User: A tryptophan on a strand marks this site on RsfS, the ribosomal silencing factor from Tissierellia. I have its sequence and an 80-residue minibinder.

Target: MNKLDIILKVLDDRKAEDVNVLELKDSSIADTFVIATGTSVIQTKALADYIEEELDKNGFSLLSKEGLREGEWILMDADDIIIHIFTQRQREFYGIDDLWEE

Starting binder: MKEKIEKAKELLEKIEKIAPQDSDIIEEIIKEAEKIKSEERINLAIKFLEQLLKILEQGKPPPEDGRTFLRTVLLILEKN

Backbone model:
């Protein structure tokens, strides 16, 4: 399983909401943003922990991880994949999904 | 390209005036913006910076949120 498949499977298995995959296609190697919603800060933290664990098991590692206000917005740098896990409120407030295609 | 880099720097200067605690990451973003070759990435960075500035001017979001937003911009530009 490739890195993106691992991330998406964890998000699906753990019932993350509104998973959006956004690609930058201006290079020979595409870079990907994965944006997902957790129903609570407990779930956003759990999603991040599960993703990190499964990536590690498959020989990948995060370059960095940040979690704002105890999980309302978690940023994970997986090198060619950047992962954002929000609560619904923060996802709507920052509105980053709309910035890709406008 | 040069106009877009200058636009990004103008946005970052405005953001820095509102959030001077983030000067270190803003300086990093400027360095990456000056060497960017990708029109798509600089365009996306500008959209993120415009969104952040709009949010900062409307209110006082928690400082951590602004920094994570800027970290995202840095990652967009660093990834070539």
């Amino acid at each position: 399983m490739n890195k993106l498949d691992i991330i998406l499977k964890v998000l699906d298995d753990r019932k993350a909401e509104d998973v959006n995959v956004l690609e930058l296609k201006d290079s020979s190697i595409a870079d990907t943003f994965v944006i997902a919603t957790g129903t609570s800060v407990i779930q956003t933290k759990a999603l991040a922990d599960y993703i990190e664990e499964e990536l590690d098991k498959n020989g990948f590692s995060l370059l960095s991880k940040e979690g704002l206000r105890e999980g309302e917005w978690i940023l994970m740098d997986a090198d060619d994949i950047i992962i954002h896990i929000f609560t619904q409120r923060q996802r709507e407030f920052y509105g980053i999904d709309d910035l890709w295609e406008e | 390209m040069k106009e877009k880099i200058e636009k990004a720097k103008e946005l970052l200067e405005k953001i820095e005036k509102i959030a001077p605690q983030d000067s270190d990451i803003i300086e990093e973003i400027i360095k990456e913006a000056e060497k960017i070759k990708s029109e798509e990435r600089i365009n996306l960075a500008i959209k993120f910076l415009e969104q952040l500035l709009k949010i900062l001017e409307q209110g006082k979001p928690p400082p951590e949120d602004g920094r994570t937003f800027l970290r995202t911009v840095l990652l967009i530009l660093e990834k070539n």

How do they meet?

Reply: The binder's fourth helix crosses that tryptophan, target W73, while its third lies along target L24, Y94 and L99. All structures and binding effects here are computed, not measured. Replacements are made in the working design, which changes only when a variant is predicted to be better.

User: The first design has P to A at position 61, F to H at 69, R to K at 71 and I to K at 76. On the target, P61 grazes Y94, F69 contacts W73, Y94 and I96, R71 pairs with E66, and I76 touches F33. Does it bind more or less avidly?

Reply: Far less avidly, by prediction, with no reliable pose. Polar side chains at 69 and 76 probably suit these hydrophobic surfaces poorly.

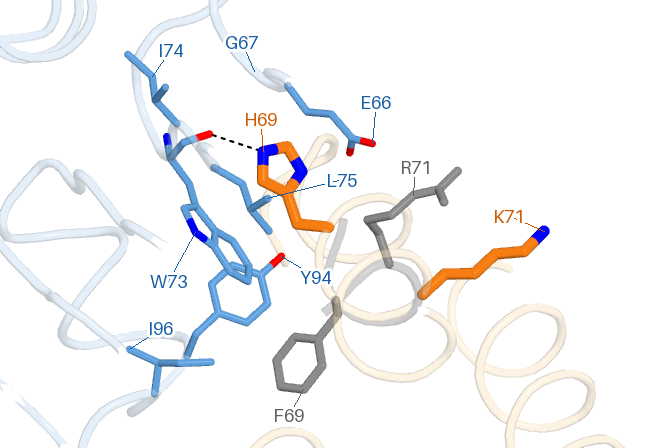
F to H at 69 and R to K at 71 near target W73 and E66, with old side chains gray, new ones orange and target residues blue. In every panel, a dashed line is a polar contact in that particular model; the description keeps to bonds found in a majority of the models.

User: Do F to Y at 48 and T to V at 68 improve complementarity? F48 touches target I96 and L99; T68 hydrogen-bonds to target E66.

Reply: Predicted binding is about unchanged, so neither is kept. Y48 adds a hydrogen bond to target W100, while V68 loses one but still packs against target E66, W73 and L75.

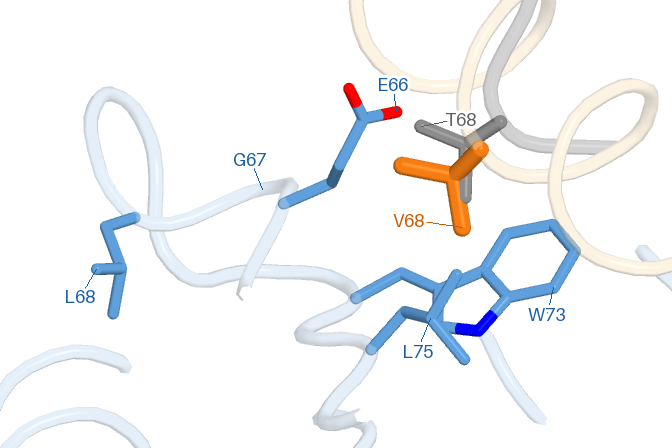
T to V at 68 beside target E66, W73 and L75.

User: Is T to V at 68 favourable alongside K to G at 60, P to I at 62 and N to Q at 80? P62 touches target R69; K60 and N80 have no steady partner.

Reply: Favourable in the model, and this becomes the working design. I62 reaches target E70 and E72, and binder A-to-B loop packing may benefit, with P61 now against target Y94. No single replacement can take the credit.

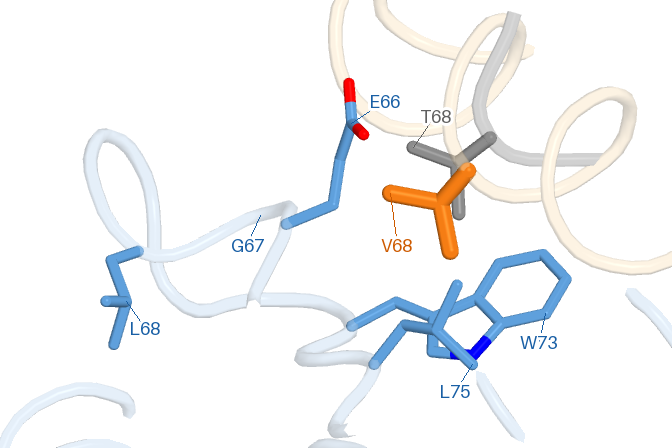
T to V at 68 among target E66, L68 and W73.

User: What about avidity with Q to R at 51 and R to K at 71? Q51 hydrogen-bonds to target Y94's backbone; R71 forms a salt bridge with target E66.

Reply: Predicted avidity rises, and both carry forward. R51 bonds to the backbone of target Y94 and G95 and pairs with E102, perhaps outweighing the salt bridge that K71 gives up.

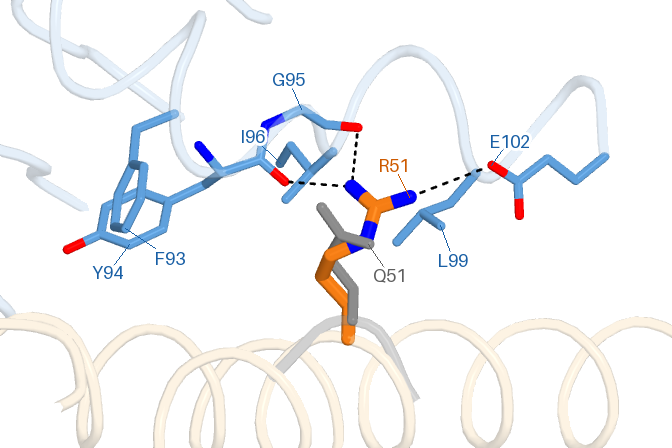
Q to R at 51 near target Y94, G95 and E102.

User: Does the fit improve with R to H at 41, E to D at 64, T to V at 72 and L to I at 75? On the target, R41 pairs with D26 and D31, E64 bonds to the R69 and E70 backbone, T72 touches F33 and H84, and L75 touches L75, D77 and I82.

Reply: No, predicted binding worsens greatly. H41 loses the salt bridges, D64 trades backbone bonds for pairing with target R69, and I75 retains only target I82. Reduced reach may explain it.

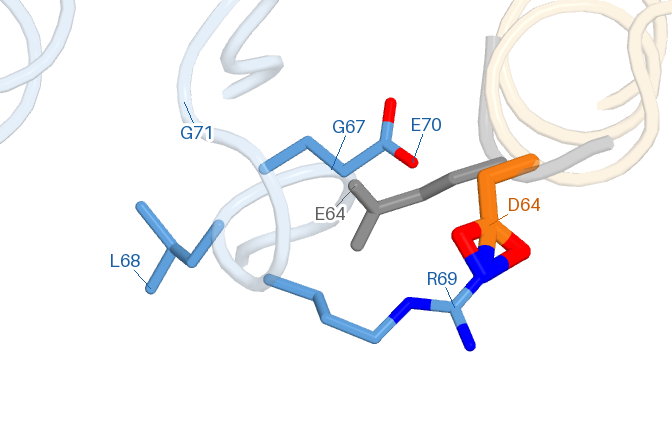
E to D at 64 beside target R69 and E70.

User: Are E to L at 40, L to N at 44, E to Q at 64 and K to F at 79 favourable? On the target, E40 bonds to the K25 and D26 backbone, L44 touches L24, L99 and W100, E64 holds the R69 loop, and K79 pairs with D77 and D79.

Reply: Very unfavourable as modelled, with no dependable pose. Likely causes are hydrophobic residues displacing polar bonds and asparagine facing a greasy patch.

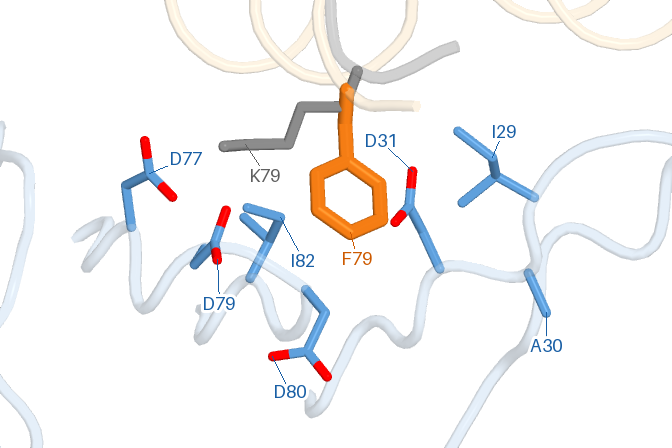
K to F at 79, overlaid on the earlier pose near target D77 and D79.

User: How avid is a design with K to Q at 47, F to D at 48, V to W at 68 and K to R at 71? On the target, K47 and F48 touch L99, while V68 and K71 touch E66 and L75.

Reply: Predicted avidity drops sharply, and the placement is uncertain. Aspartate would put charge against hydrophobic residues, and tryptophan may be too bulky.

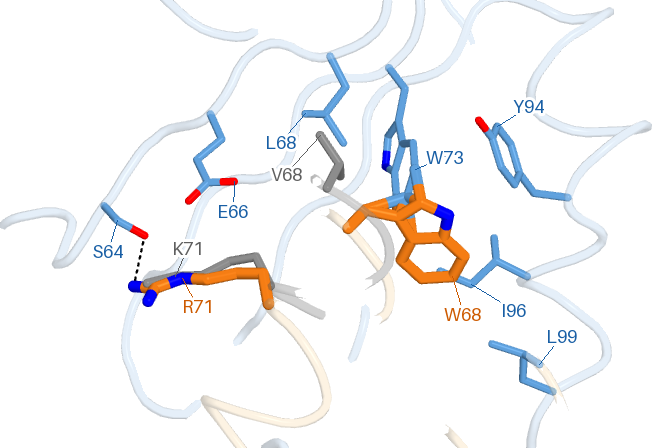
V to W at 68 and K to R at 71 near target E66 and W73.

User: Do I to K at 30, R to Q at 51, V to T at 68 and F to H at 69 improve complementarity? I30 has no steady partner, R51 holds target Y94 and G95, and V68 and F69 touch target W73.

Reply: No, computed binding is much worse. T68 and H69 both bond to target E66, but the binder shifts and loses bonds to target D26. Since Q51 and T68 occur in the start, H69 or K30 looks more suspect.

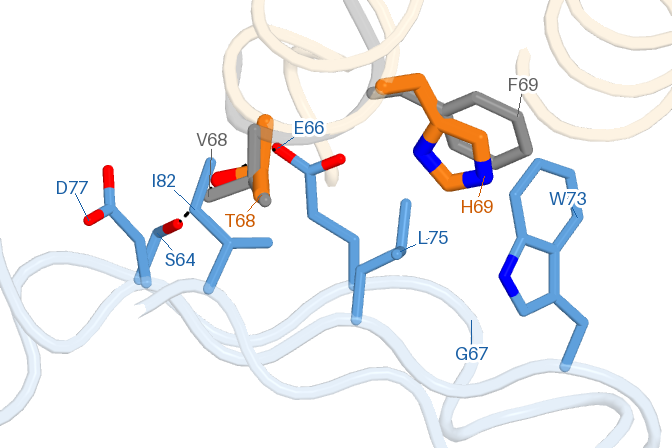
V to T at 68 and F to H at 69 near target E66 and W73, with the old binder overlaid on the new pose.

User: Are F to Y at 48, E to R at 57, P to A at 61 and G to V at 66 favourable? F48 touches target I96, L99 and W100, P61 touches target Y94, and the others lack steady contacts.

Reply: Yes, by prediction, and all enter the working design. Y48 hydrogen-bonds to target W100, and A61 still touches target Y94. Y48 appeared earlier without a net gain, so the others may matter; V66 could stiffen its helix relative to glycine.

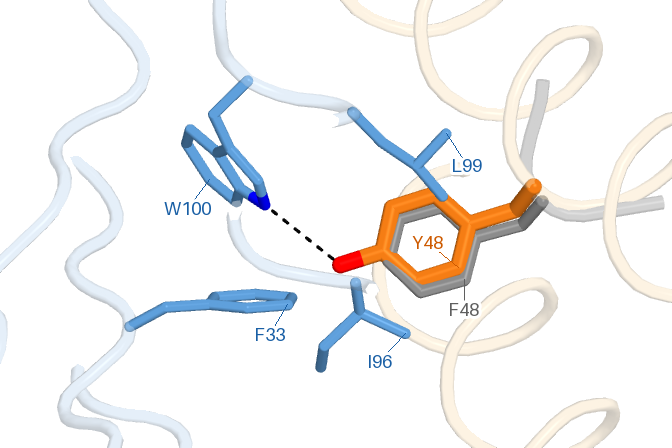
F to Y at 48 beside target I96, L99 and W100.

User: Do G to L at 59 and T to M at 72 raise or lower avidity? G59 skims target F93; T72 rests on target F33 and H84.

Reply: They lower it greatly in the model. M72 additionally reaches target L75 and W100, but binder E40 loses its backbone bonds. Methionine may wedge the surfaces apart, or leucine may strain the loop.

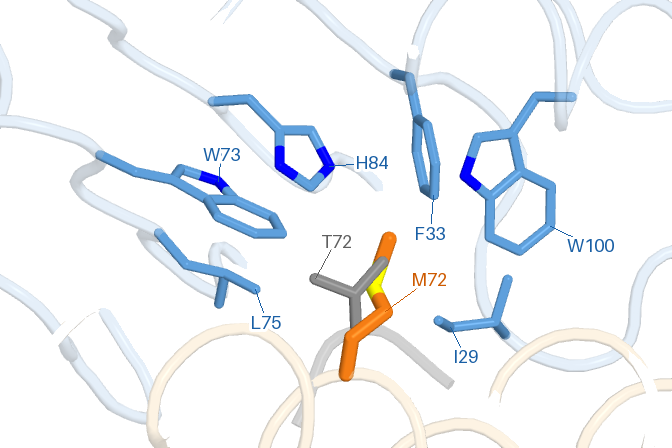
T to M at 72 among target F33, H84 and W100.

User: Is the fit better with E to Q at 40, I to M at 55, D to E at 65 and K to A at 71? On the target, E40 bonds to the K25 and D26 backbone, I55 touches F93 and Y94, D65 bonds to Q90 and Y94, and K71 touches E66 and L75.

Reply: No, predicted binding is far worse, without a trustworthy pose. Even conservative replacements may upset hydrogen-bond geometry, though the cause is unresolved.

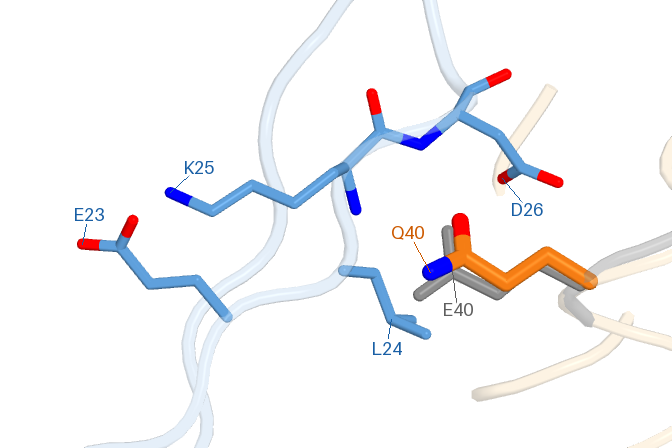
E to Q at 40, overlaid on the earlier pose near target K25 and D26.

User: Are K to E at 31, E to A at 32, E to I at 39 and Q to G at 58 favourable? None of these positions steadily touches the target.

Reply: Neutral in the model, so the working design stands. The new residues also lack steady contacts, which probably explains the tolerance.

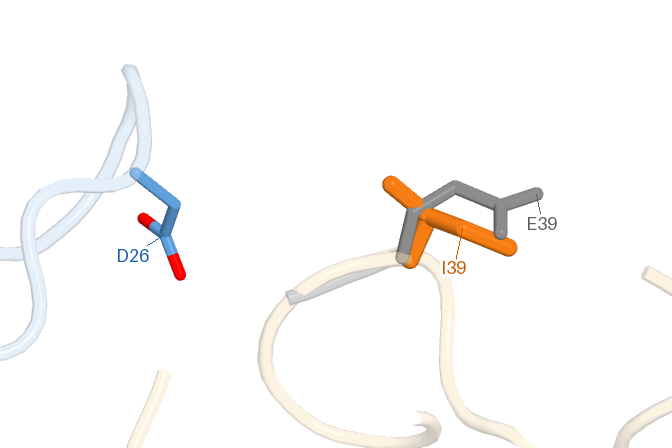
E to I at 39 near target D26.

User: What happens to avidity with I to M at 55, I to M at 62, E to Q at 64 and D to P at 65? On the target, I55 touches F93 and Y94, I62 touches E70 and E72, and E64 and D65 make their hydrogen bonds.

Reply: It is predicted to fall steeply. M55 keeps its partners, but M62 leaves the glutamates, and Q64 and P65 lose the hydrogen bonds, probably loosening the fourth helix's start.

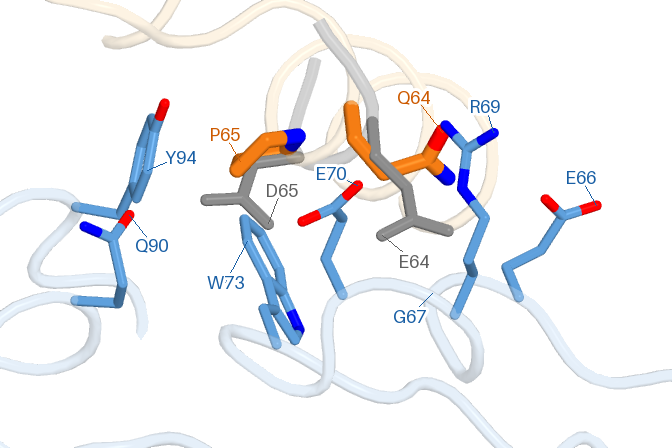
E to Q at 64 and D to P at 65 near target E70, Q90 and Y94.

User: Do S to H at 38, Y to L at 48, I to R at 62 and F to Q at 69 improve complementarity? On the target, S38 bonds to D26, Y48 to W100, I62 touches E70 and E72, and F69 contacts W73, Y94 and I96.

Reply: No, modelled binding worsens greatly. R62 pairs with both glutamates, but H38 loses its bond, L48 keeps only target L99 and Q69 only target W73. Salt bridges apparently cannot offset those losses.

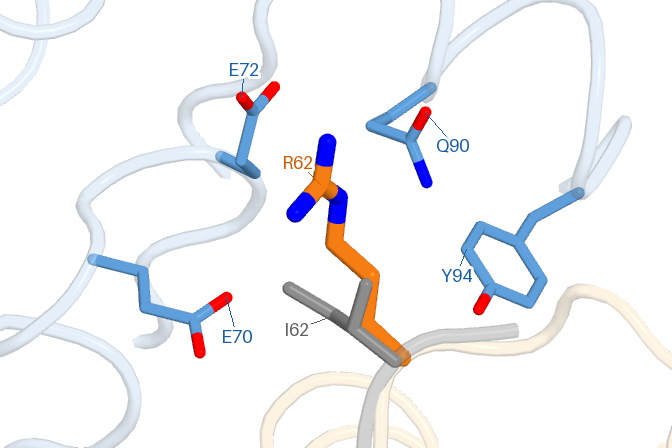
I to R at 62 beside target E70 and E72.

User: Are E to N at 39, R to N at 41, Y to I at 48 and I to W at 62 favourable? E39 is free, R41 pairs with target D31, and Y48 and I62 sit as before.

Reply: Strongly unfavourable, by prediction. W62 keeps the same partners, but N41 has no steady contact and I48 only brushes the target, suggesting that length at 41 and a ring at 48 matter.

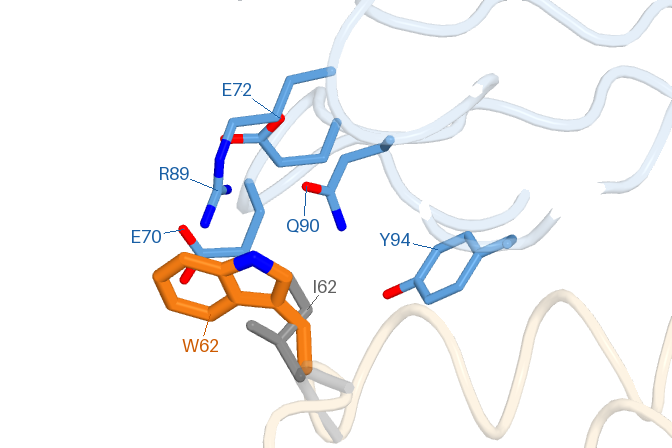
I to W at 62 near target E70 and E72.

User: Do V to W at 68 and K to H at 79 make it more or less avid? V68 touches target E66, W73 and L75; K79 pairs with target D77 and D79.

Reply: Much less avid, as computed. W68 loses target L75, and H79 abandons both salt bridges, probably being too short and mostly uncharged.

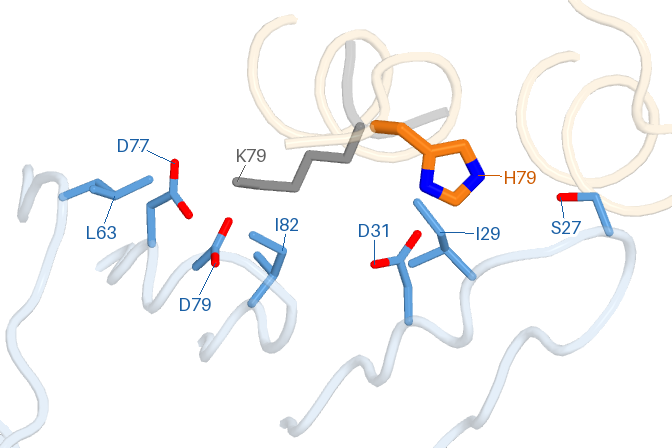
K to H at 79 near target D77 and D79.

User: Which design is best overall, and what does this target want?

Reply: The ninth, predicted to bind far better than the start, with a confidently modelled interface.

Final binder: MKEKIEKAKELLEKIEKIAPQDSDIIEEIIKEAEKIKSEERINLAIKYLERLLKILRQGGAIPEDVRVFLKTVLLILEKQ

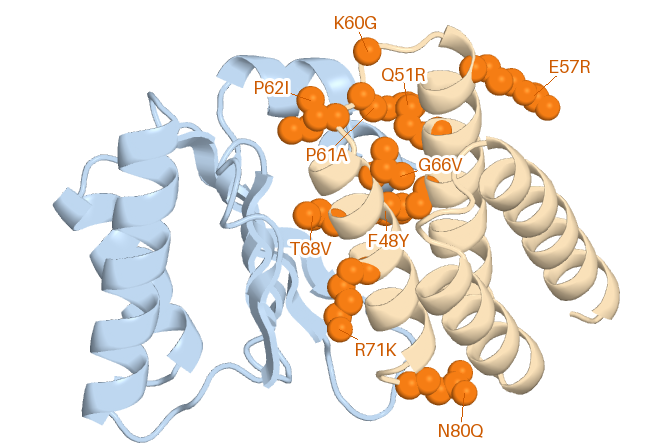
The final complex, with target pale blue, binder pale orange and side chains differing from the start as orange spheres.

The predictions favour a hydrophobic centre: binder L44 and aromatic Y48 against target L99 and W100, I55 against F93 and Y94, and F69 against W73, Y94 and I96. Compact residues seem to suit binder positions 68 and 72.

Around it, they favour long positive side chains at binder 41 and 79 for target aspartates, R51 for the backbone of target Y94 and G95, and hydrogen bonds from binder S38, E40, E64 and D65. They argue against polar replacements at 44 or 69, non-aromatic residues at 48, bulk at 68 or 72, and shortening 41 or 79. Because replacements come in groups, each positional preference remains an inference.